# Mutating a minibinder against a Pristionchus Kunitz-domain protein

A protein surface that mixes exposed hydrophobic side chains with charges of both signs poses a chemical problem. A binder must cover the oily groups while compensating any polar group that it strips of water. The target here, a BPTI/Kunitz inhibitor domain-containing protein from Pristionchus, presents such a surface to a three-helix minibinder of 67 residues.

Target sequence: MLPSLCFLFLLACSVHAGEECGSKKIMYFFDNSRMTCFPIETVQCSPEAKERFTTQRDCQARSIPMDYNTCAANSPAVKRPNGESHCFREGMPLDNESNRCPAGSVCNVGMNVGMCCDKKIQDEYYEEAKATCSDGKKSITSTENEFNQPLVGKKCSHNFCPSGSACKEGKYLAWCCK

Starting binder: MTKEELLKKLKEKIDKELSENFDEEVKKYVYKTFDNFSEDILDESEEYARQAVQNFYRDFLLYLKSR

Computed backbone of the complex, before any changes:
Amino acid sequence: MLPSLCFLFLLACSVHAGEECGSKKIMYFFDNSRMTCFPIETVQCSPEAKERFTTQRDCQARSIPMDYNTCAANSPAVKRPNGESHCFREGMPLDNESNRCPAGSVCNVGMNVGMCCDKKIQDEYYEEAKATCSDGKKSITSTENEFNQPLVGKKCSHNFCPSGSACKEGKYLAWCCK
Amino acid sequence: MTKEELLKKLKEKIDKELSENFDEEVKKYVYKTFDNFSEDILDESEEYARQAVQNFYRDFLLYLKSR
């Protein structure tokens, strides 16, 4: 019976629905000042959507230079008197007196050699990155991150928190509490 | 997650990415770098380790893209 097959085909078409223009979803934008990809609510088919990424991973891979080594919040590296800011973890074979970070700074080590960073900024930023919530509420875990990291954005006005959660905003970051 | 669990997850993601078309010099460099990073991370706080693991993985993906 052709009508019955058309009905089943129509149900399959409904399940096959893609993104509708005008609908909203969370995309990722590259913030050059922070050298970070942040979640933001995005209207589909908008001009803004063309400049944004579906996943944080794609945003990071396409936007952040391979050799970029940064301090928290993209704050300026702390330079030694010789003008250098590269470092190694204290006590490691390549660490020596000439490449130790100045007082009030710490060596922020990634995959490669580290960068001397202002300790106060590092501590403040990473405290916010914990995404601590009050009144027994819990932070929301990022669906993009298998490392069980909290969902973190730049500003609450970006509307990246899921329904039923409240956005909390700090000095550097924003996060979601439910 | 503990630091050890974070490092284990990082290793698994690296293994998956390197299981594709990358030469022996790329693999050797990445695994040596990961081993050094792992030793450094075990002396750090958990808060720092979480961010450092993410930074390592981001740097790793950017490195692979350049190859």

All structures and outcomes below are computed, not measured. Each variant is built on and compared with the reference, the best design so far. Mutations always belong to the binder, and target residues are identified as such.

## Asp40Val + Gln54Phe

Asp40 on helix 2 and Gln54 on helix 3 become hydrophobic. Their original contacts are unknown, because the starting binder cannot be placed reliably. The variant's predicted grip is about as tight as before, and the reference stays. Val40 lies against target Arg89, and Phe54 against target Asn145, Phe147 and Gln149, without evident benefit.

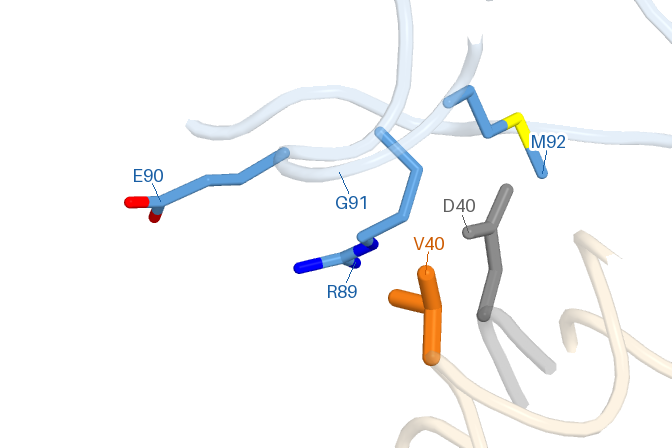
Asp40Val near target Arg89, Glu90 and Met92, with the old side chain gray, the new one orange and target residues blue. The close-ups each come from a single predicted structure, whose polar contacts are dashed; the text follows the consensus of the predictions, so the two can differ.

## Glu44Asp

Glu44, in the loop between helices 2 and 3, has no assignable partner. With Glu44Asp included, the binder is expected to outbind the reference, and it takes over that role. Asp44 forms a salt bridge with target Arg89. The shorter side chain may fit this spot more easily, though that does not make its charge essential.

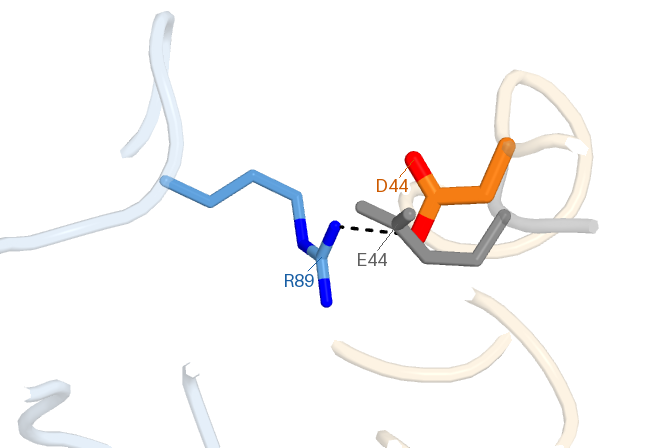
Glu44Asp beside target Arg89.

## Glu17Arg + Asp40Glu + Tyr48Asn

Glu17 on helix 1 pairs with target Arg57, Asp40 rests on target Arg89 and Met92, and Tyr48 on helix 3 hydrogen-bonds to target Asp123. If all three mutations are introduced, the predicted verdict is impairment, so none is kept. No dependable binding arrangement emerges. Arginine may repel target Arg57, and asparagine may fall short of target Asp123.

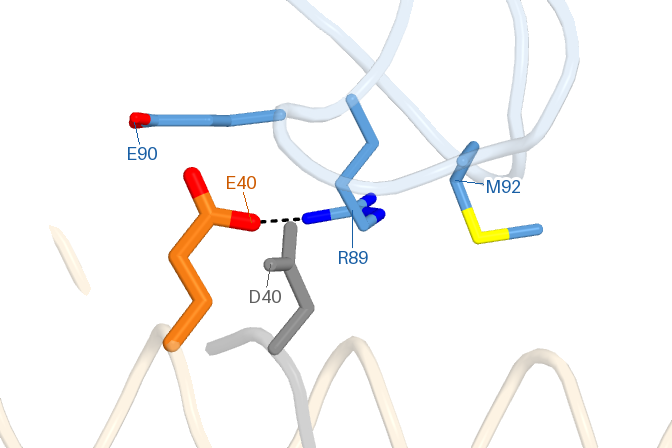
Asp40Glu with target Arg89, Glu90 and Met92.

## Thr33Ser + Gln54Leu

Thr33 on helix 2 touches target Met111, while Gln54 hydrogen-bonds to target Gln149. Once both mutations are in the sequence, predicted affinity is higher, and both carry forward.

Ser33 hydrogen-bonds to target Asn112, and Leu54 meets target Phe147. Binder Asn36, Tyr48 and Leu61 gain contacts with target Met92, Tyr126 and Arg57, respectively, while binder Arg50 leaves target Gln149. Leucine suits an aromatic neighbor, but either mutation could supply the gain.

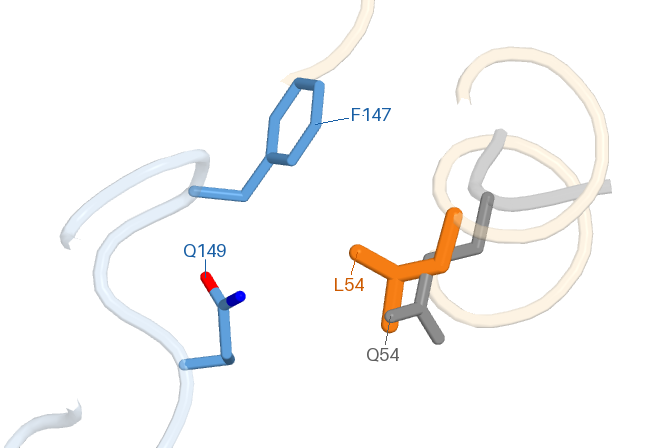
Gln54Leu with target Phe147 and Gln149.

## Leu10Thr + Glu17Ala + Asp40Glu + Tyr48Leu

Leu10 on helix 1 lies against target Phe147, and Glu17 pairs with target Arg57. Asp40 touches target Arg89, and Tyr48 engages target Asp123 and Tyr126. What these mutations do to modelled binding is weaken it greatly, and they are dropped. The binder's placement becomes uncertain, plausibly because it gives up hydrophobic cover, a salt bridge and a hydrogen bond together.

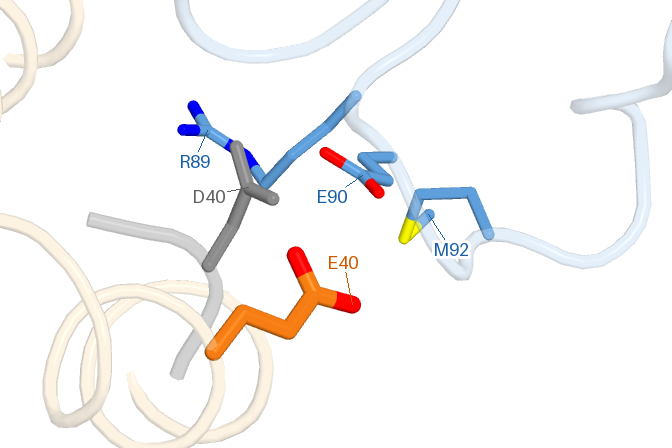
Asp40Glu beside target Arg89, Glu90 and Met92.

## Leu10Met + Tyr29Phe + Ser33Met + Phe56Met

Leu10 touches target Phe147. On helix 2, Tyr29 leans on target Met111 and, like Ser33, hydrogen-bonds to target Asn112. Phe56 on helix 3 covers target Gly110 and Met111. The computed outcome is a much less stable complex, so the reference stands. No reliable structure results. Lost hydroxyl groups or altered packing could be responsible.

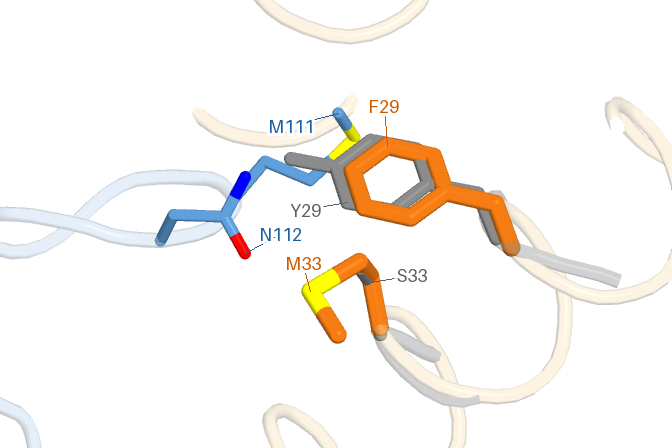
Tyr29Phe + Ser33Met near target Met111 and Asn112, with the variant laid onto the earlier design's pose.

## Glu47Asp

Glu47 on helix 3 contacts target Tyr126 and Lys130, close to the like charge of target Glu127. The variant's predicted grip is hardly tighter or looser, and it is set aside. Asp47 forms a salt bridge with target Lys130 but leaves target Tyr126, changes that may cancel.

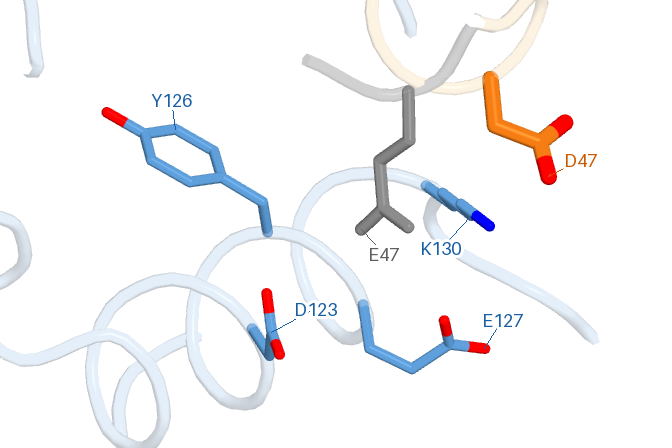
Glu47Asp among target Asp123, Tyr126, Glu127 and Lys130.

## Asp43His

Loop residue Asp43 has no lasting contact with the target. With Asp43His included, predicted binding tracks the reference closely, and aspartate stays. Histidine finds no steady partner either, which probably explains the indifference.

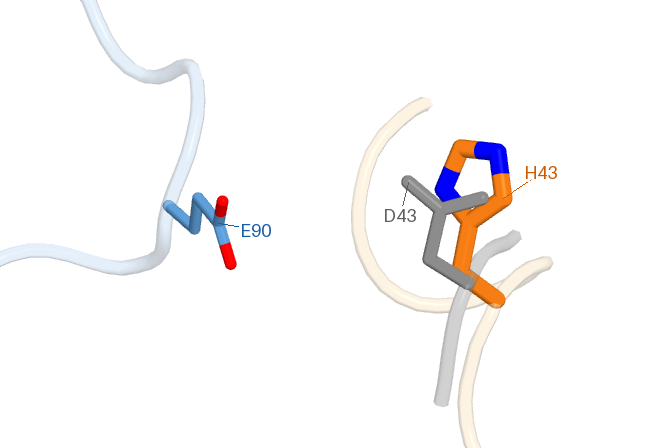
Asp43His with target Glu90.

## Tyr29Lys + Glu47Asp + Lys65Ala + Ser66Lys

Tyr29 engages target Met111 and Asn112, and Glu47 touches target Tyr126 and Lys130. At the end of helix 3, Lys65 grazes target Ala61 and Ser66 meets target Met66. If these mutations are introduced, the predicted verdict is improvement, and all four enter the reference.

Lys66 hydrogen-bonds to the backbone of target Ala61 and Ile64 and lies along target Pro65 and Met66. Asp47 pairs with target Lys130, Ala65 remains marginal, and Lys29 has no steady partner. Binder Phe37, Asp40 and Asn55 gain contacts with target Gly110, Met92 and the Val109 backbone, respectively, while binder Ser33 and Asn36 lose theirs with target Asn112 and Met92. Since Glu47Asp alone is neutral, the gain probably involves the other mutations.

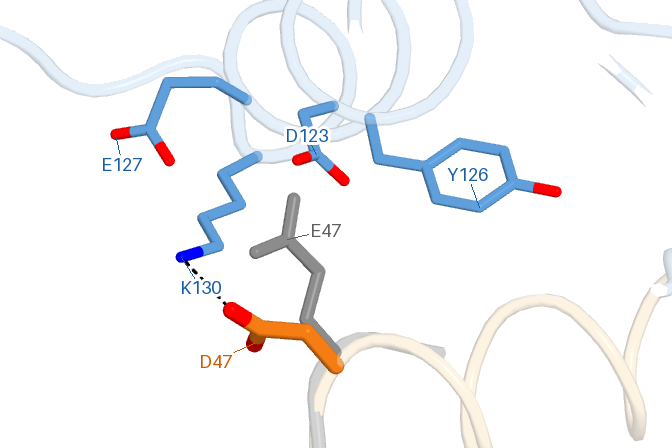
Glu47Asp with target Asp123, Tyr126, Glu127 and Lys130.

## Glu17Lys + Tyr48Lys + Leu54Val

Glu17 pairs with target Arg57, Tyr48 engages target Val106, Asp123 and Tyr126, and Leu54 covers target Phe147 and Gln149. Once these mutations are present, computed affinity is far lower, and they are discarded.

Lys17 puts a positive charge near target Arg57, and Lys48 makes no lasting contact. Val54 keeps the same partners, but binder Phe37 and Asn55 let go of target Asn108 to Gly110. Repulsion and the missing aromatic ring are likely contributors.

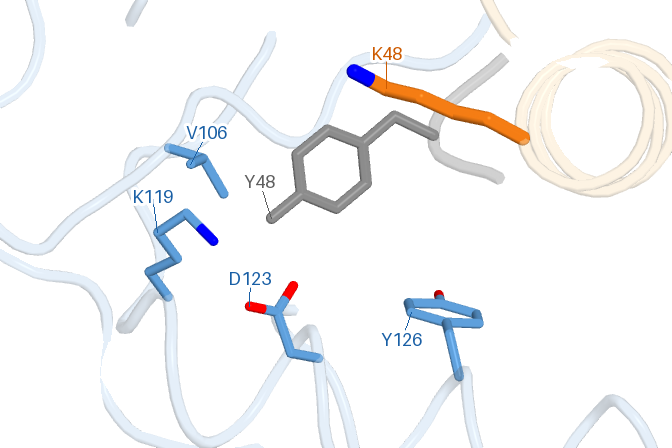
Tyr48Lys with target Val106, Lys119, Asp123 and Tyr126.

## Asp44Met

Asp44 holds the loop's salt bridge to target Arg89. What methionine does to predicted binding is leave it about as it is, so the reference stays. Met44 settles against target Val109, suggesting that hydrophobic contact can substitute for the charge pair.

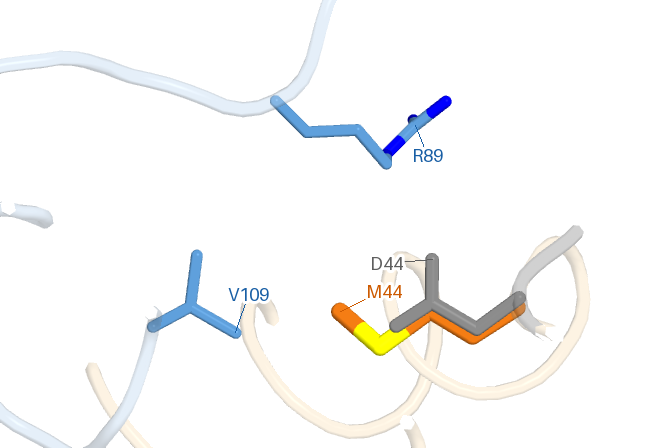
Asp44Met with target Arg89 and Val109.

## Leu62Asn + Arg67Gln

Leu62 on helix 3 rests on target Ile64, while terminal Arg67 has no regular partner. The modelled outcome is a strongly destabilized complex, and the pair is not adopted. The binder sits differently, with Asn62 hydrogen-bonding to target Tyr126 and Gln67 unengaged. Losing the leucine contact may unsettle this particular reference.

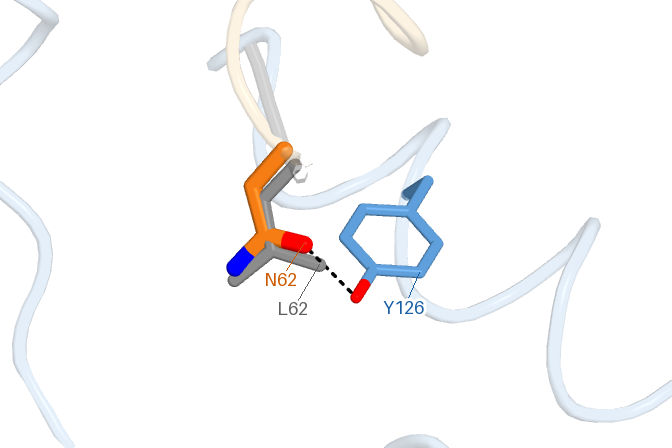
Leu62Asn near target Tyr126, with the old binder laid onto the new pose.

## Asp40Ala + Leu42Lys + Asp44Met

Asp40 touches target Arg89 and Met92, Leu42 on helix 2 lacks a steady partner, and Asp44 pairs with target Arg89. The variant's predicted grip is tighter, making it the reference.

Ala40 meets target Phe88, Met44 meets target Val109, and Lys42 stays unengaged. Binder Lys9 bonds to the backbone of target Glu146, and binder Ser33 engages target Met111 and Asn112, while binder Phe56, Asp59 and Tyr63 lose contacts along target Gly110 to Asn112. Asp44Met alone is neutral, so removing both acids may better suit this hydrophobic patch, although Leu42Lys could also contribute.

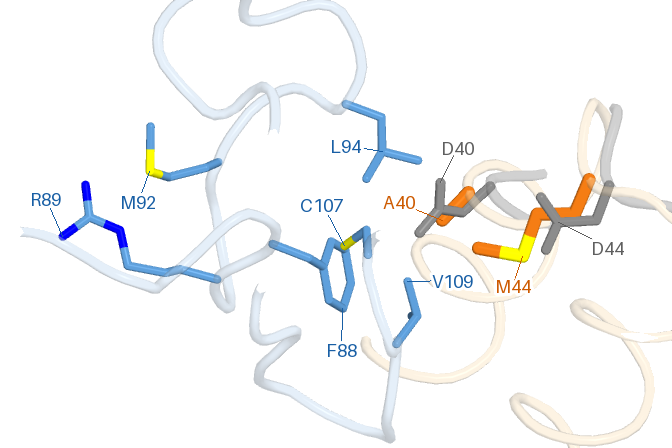
Asp40Ala + Asp44Met with target Phe88, Arg89, Met92, Leu94 and Val109.

## Lys29Arg + Leu54Phe

Lys29 only brushes target Glu90 and Asn112, while Leu54 covers target Phe147 and Gln149. With both mutations included, the binder is expected to track the reference closely, and neither is kept. Arg29 skims target Glu90 and Phe54 retains leucine's partners, so the extra bulk apparently adds little.

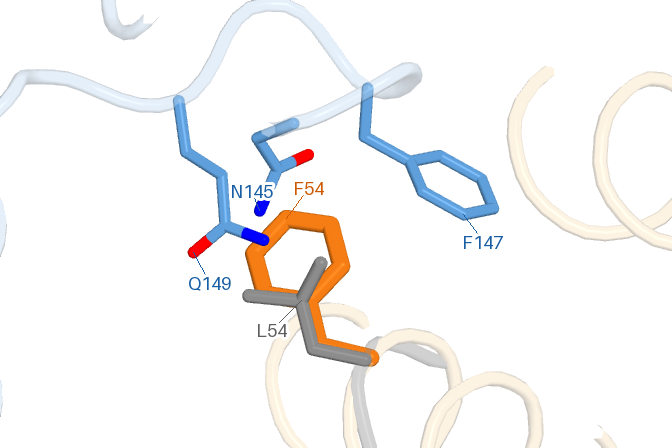
Leu54Phe with target Asn145, Phe147 and Gln149.

## Ser45Asp + Leu62Asn + Arg67Gln

Loop residues Ser45 and Arg67 have no steady partners, and Leu62 touches target Ala61 and Ile64. If these mutations are introduced, the predicted verdict is improvement, and the variant becomes the reference.

Asn62 hydrogen-bonds to the backbone of target Ala61, and binder Arg58 gains a bond to target Asn69. Gln67 grazes target Met66, while Asp45 stays free. Exposed backbone can suit an amide, yet Leu62Asn + Arg67Gln fares badly in the earlier reference. Ser45Asp or the intervening mutations presumably matter, but the contacts do not show how.

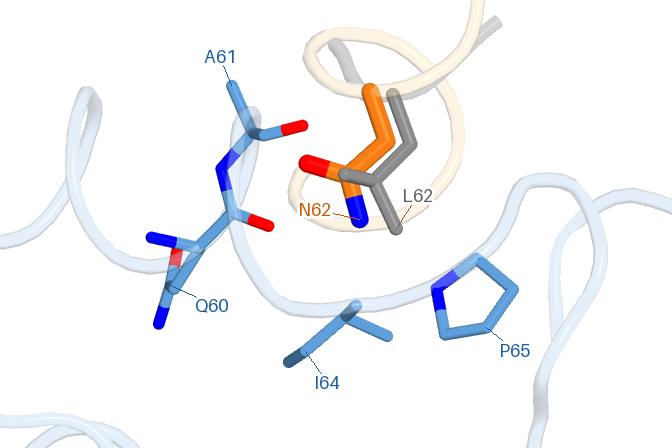
Leu62Asn with target Gln60, Ala61, Ile64 and Pro65.

## Lys66Ala

Lys66 bonds to the backbone of target Ala61 and Ile64 and rests on target Met66. Once alanine replaces it, predicted affinity is essentially unchanged, and lysine stays. Ala66 scarcely reaches target Met66. The lost hydrogen bonds may be worth little more than the bonds to water that replace them.

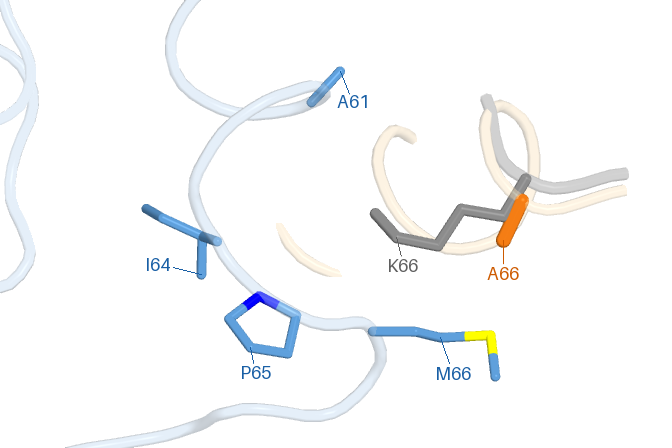
Lys66Ala with target Ala61, Ile64, Pro65 and Met66.

## Ala52Arg + Leu61Val

On helix 3, Ala52 sits against target Val109 and Leu61 against target Arg57. What the pair does to computed binding is weaken it sharply, and it is rejected.

Arg52 hydrogen-bonds to target Asn108 and Tyr126. Val61 still touches target Arg57, to which binder Tyr57 now bonds. However, binder Lys32, Asn36 and Phe37 lose target Glu90, Phe88 and Gly110, respectively. The bulky arginine may wedge helix 2 away, though its effect is not isolated.

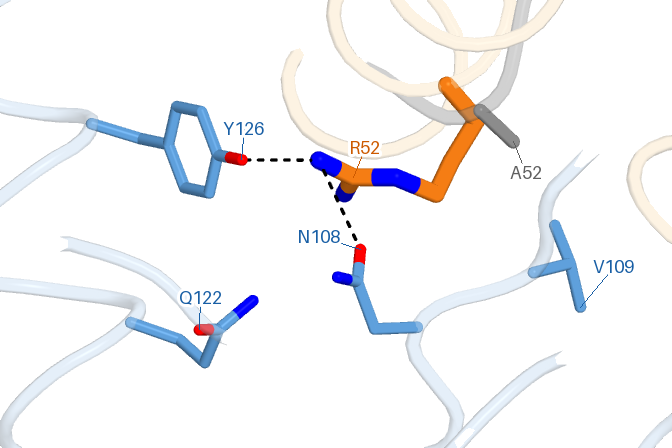
Ala52Arg with target Asn108, Val109, Gln122 and Tyr126.

## The resulting design

The best design is the Ser45Asp + Leu62Asn + Arg67Gln variant, which inherits Tyr29Lys + Thr33Ser + Asp40Ala + Leu42Lys + Glu44Met + Glu47Asp + Gln54Leu + Lys65Ala + Ser66Lys. It is predicted to bind far better than the start, with a confidently modelled interface.

Final binder: MTKEELLKKLKEKIDKELSENFDEEVKKKVYKSFDNFSEAIKDMDEDYARQAVLNFYRDFLNYLAKQ

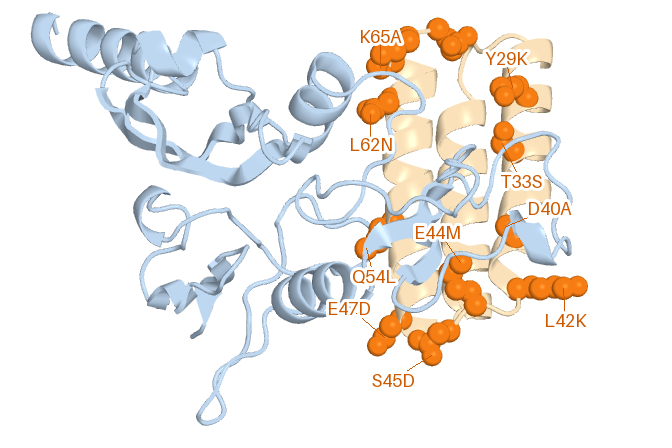
The final complex, with the target pale blue, the binder pale orange and side chains that differ from the start as orange spheres.

## What this target wants

The predictions favor hydrophobic cover for two areas. Target Phe147 is surrounded by binder Leu6, Leu10, Val53, Leu54 and Tyr57, with phenylalanine apparently tolerated at 54. Target Val109 to Met111 takes binder Phe37, Ile41, Met44, Ala52 and Phe56, while the small binder Ala40 fits against target Phe88 and Leu94.

Around these areas, the favored design matches polar partners. Acids at binder 17 and 47 face target Arg57 and Lys130, and lysines at binder 13, 29 and 32 face target Glu146 and Glu90. Binder Tyr48 offers a ring for packing and a hydroxyl for target Asp123, while binder Asn55 and Asn62 bond to target backbone. Binder positions 43 and 66 appear more forgiving.

Although the evidence comes from combined mutations, the predictions argue against removing or reversing the charge at binder 17, replacing Tyr48, or crowding position 52. They favor asparagine at 62 only in a suitable sequence background, so it needs rechecking whenever the rest of the binder changes.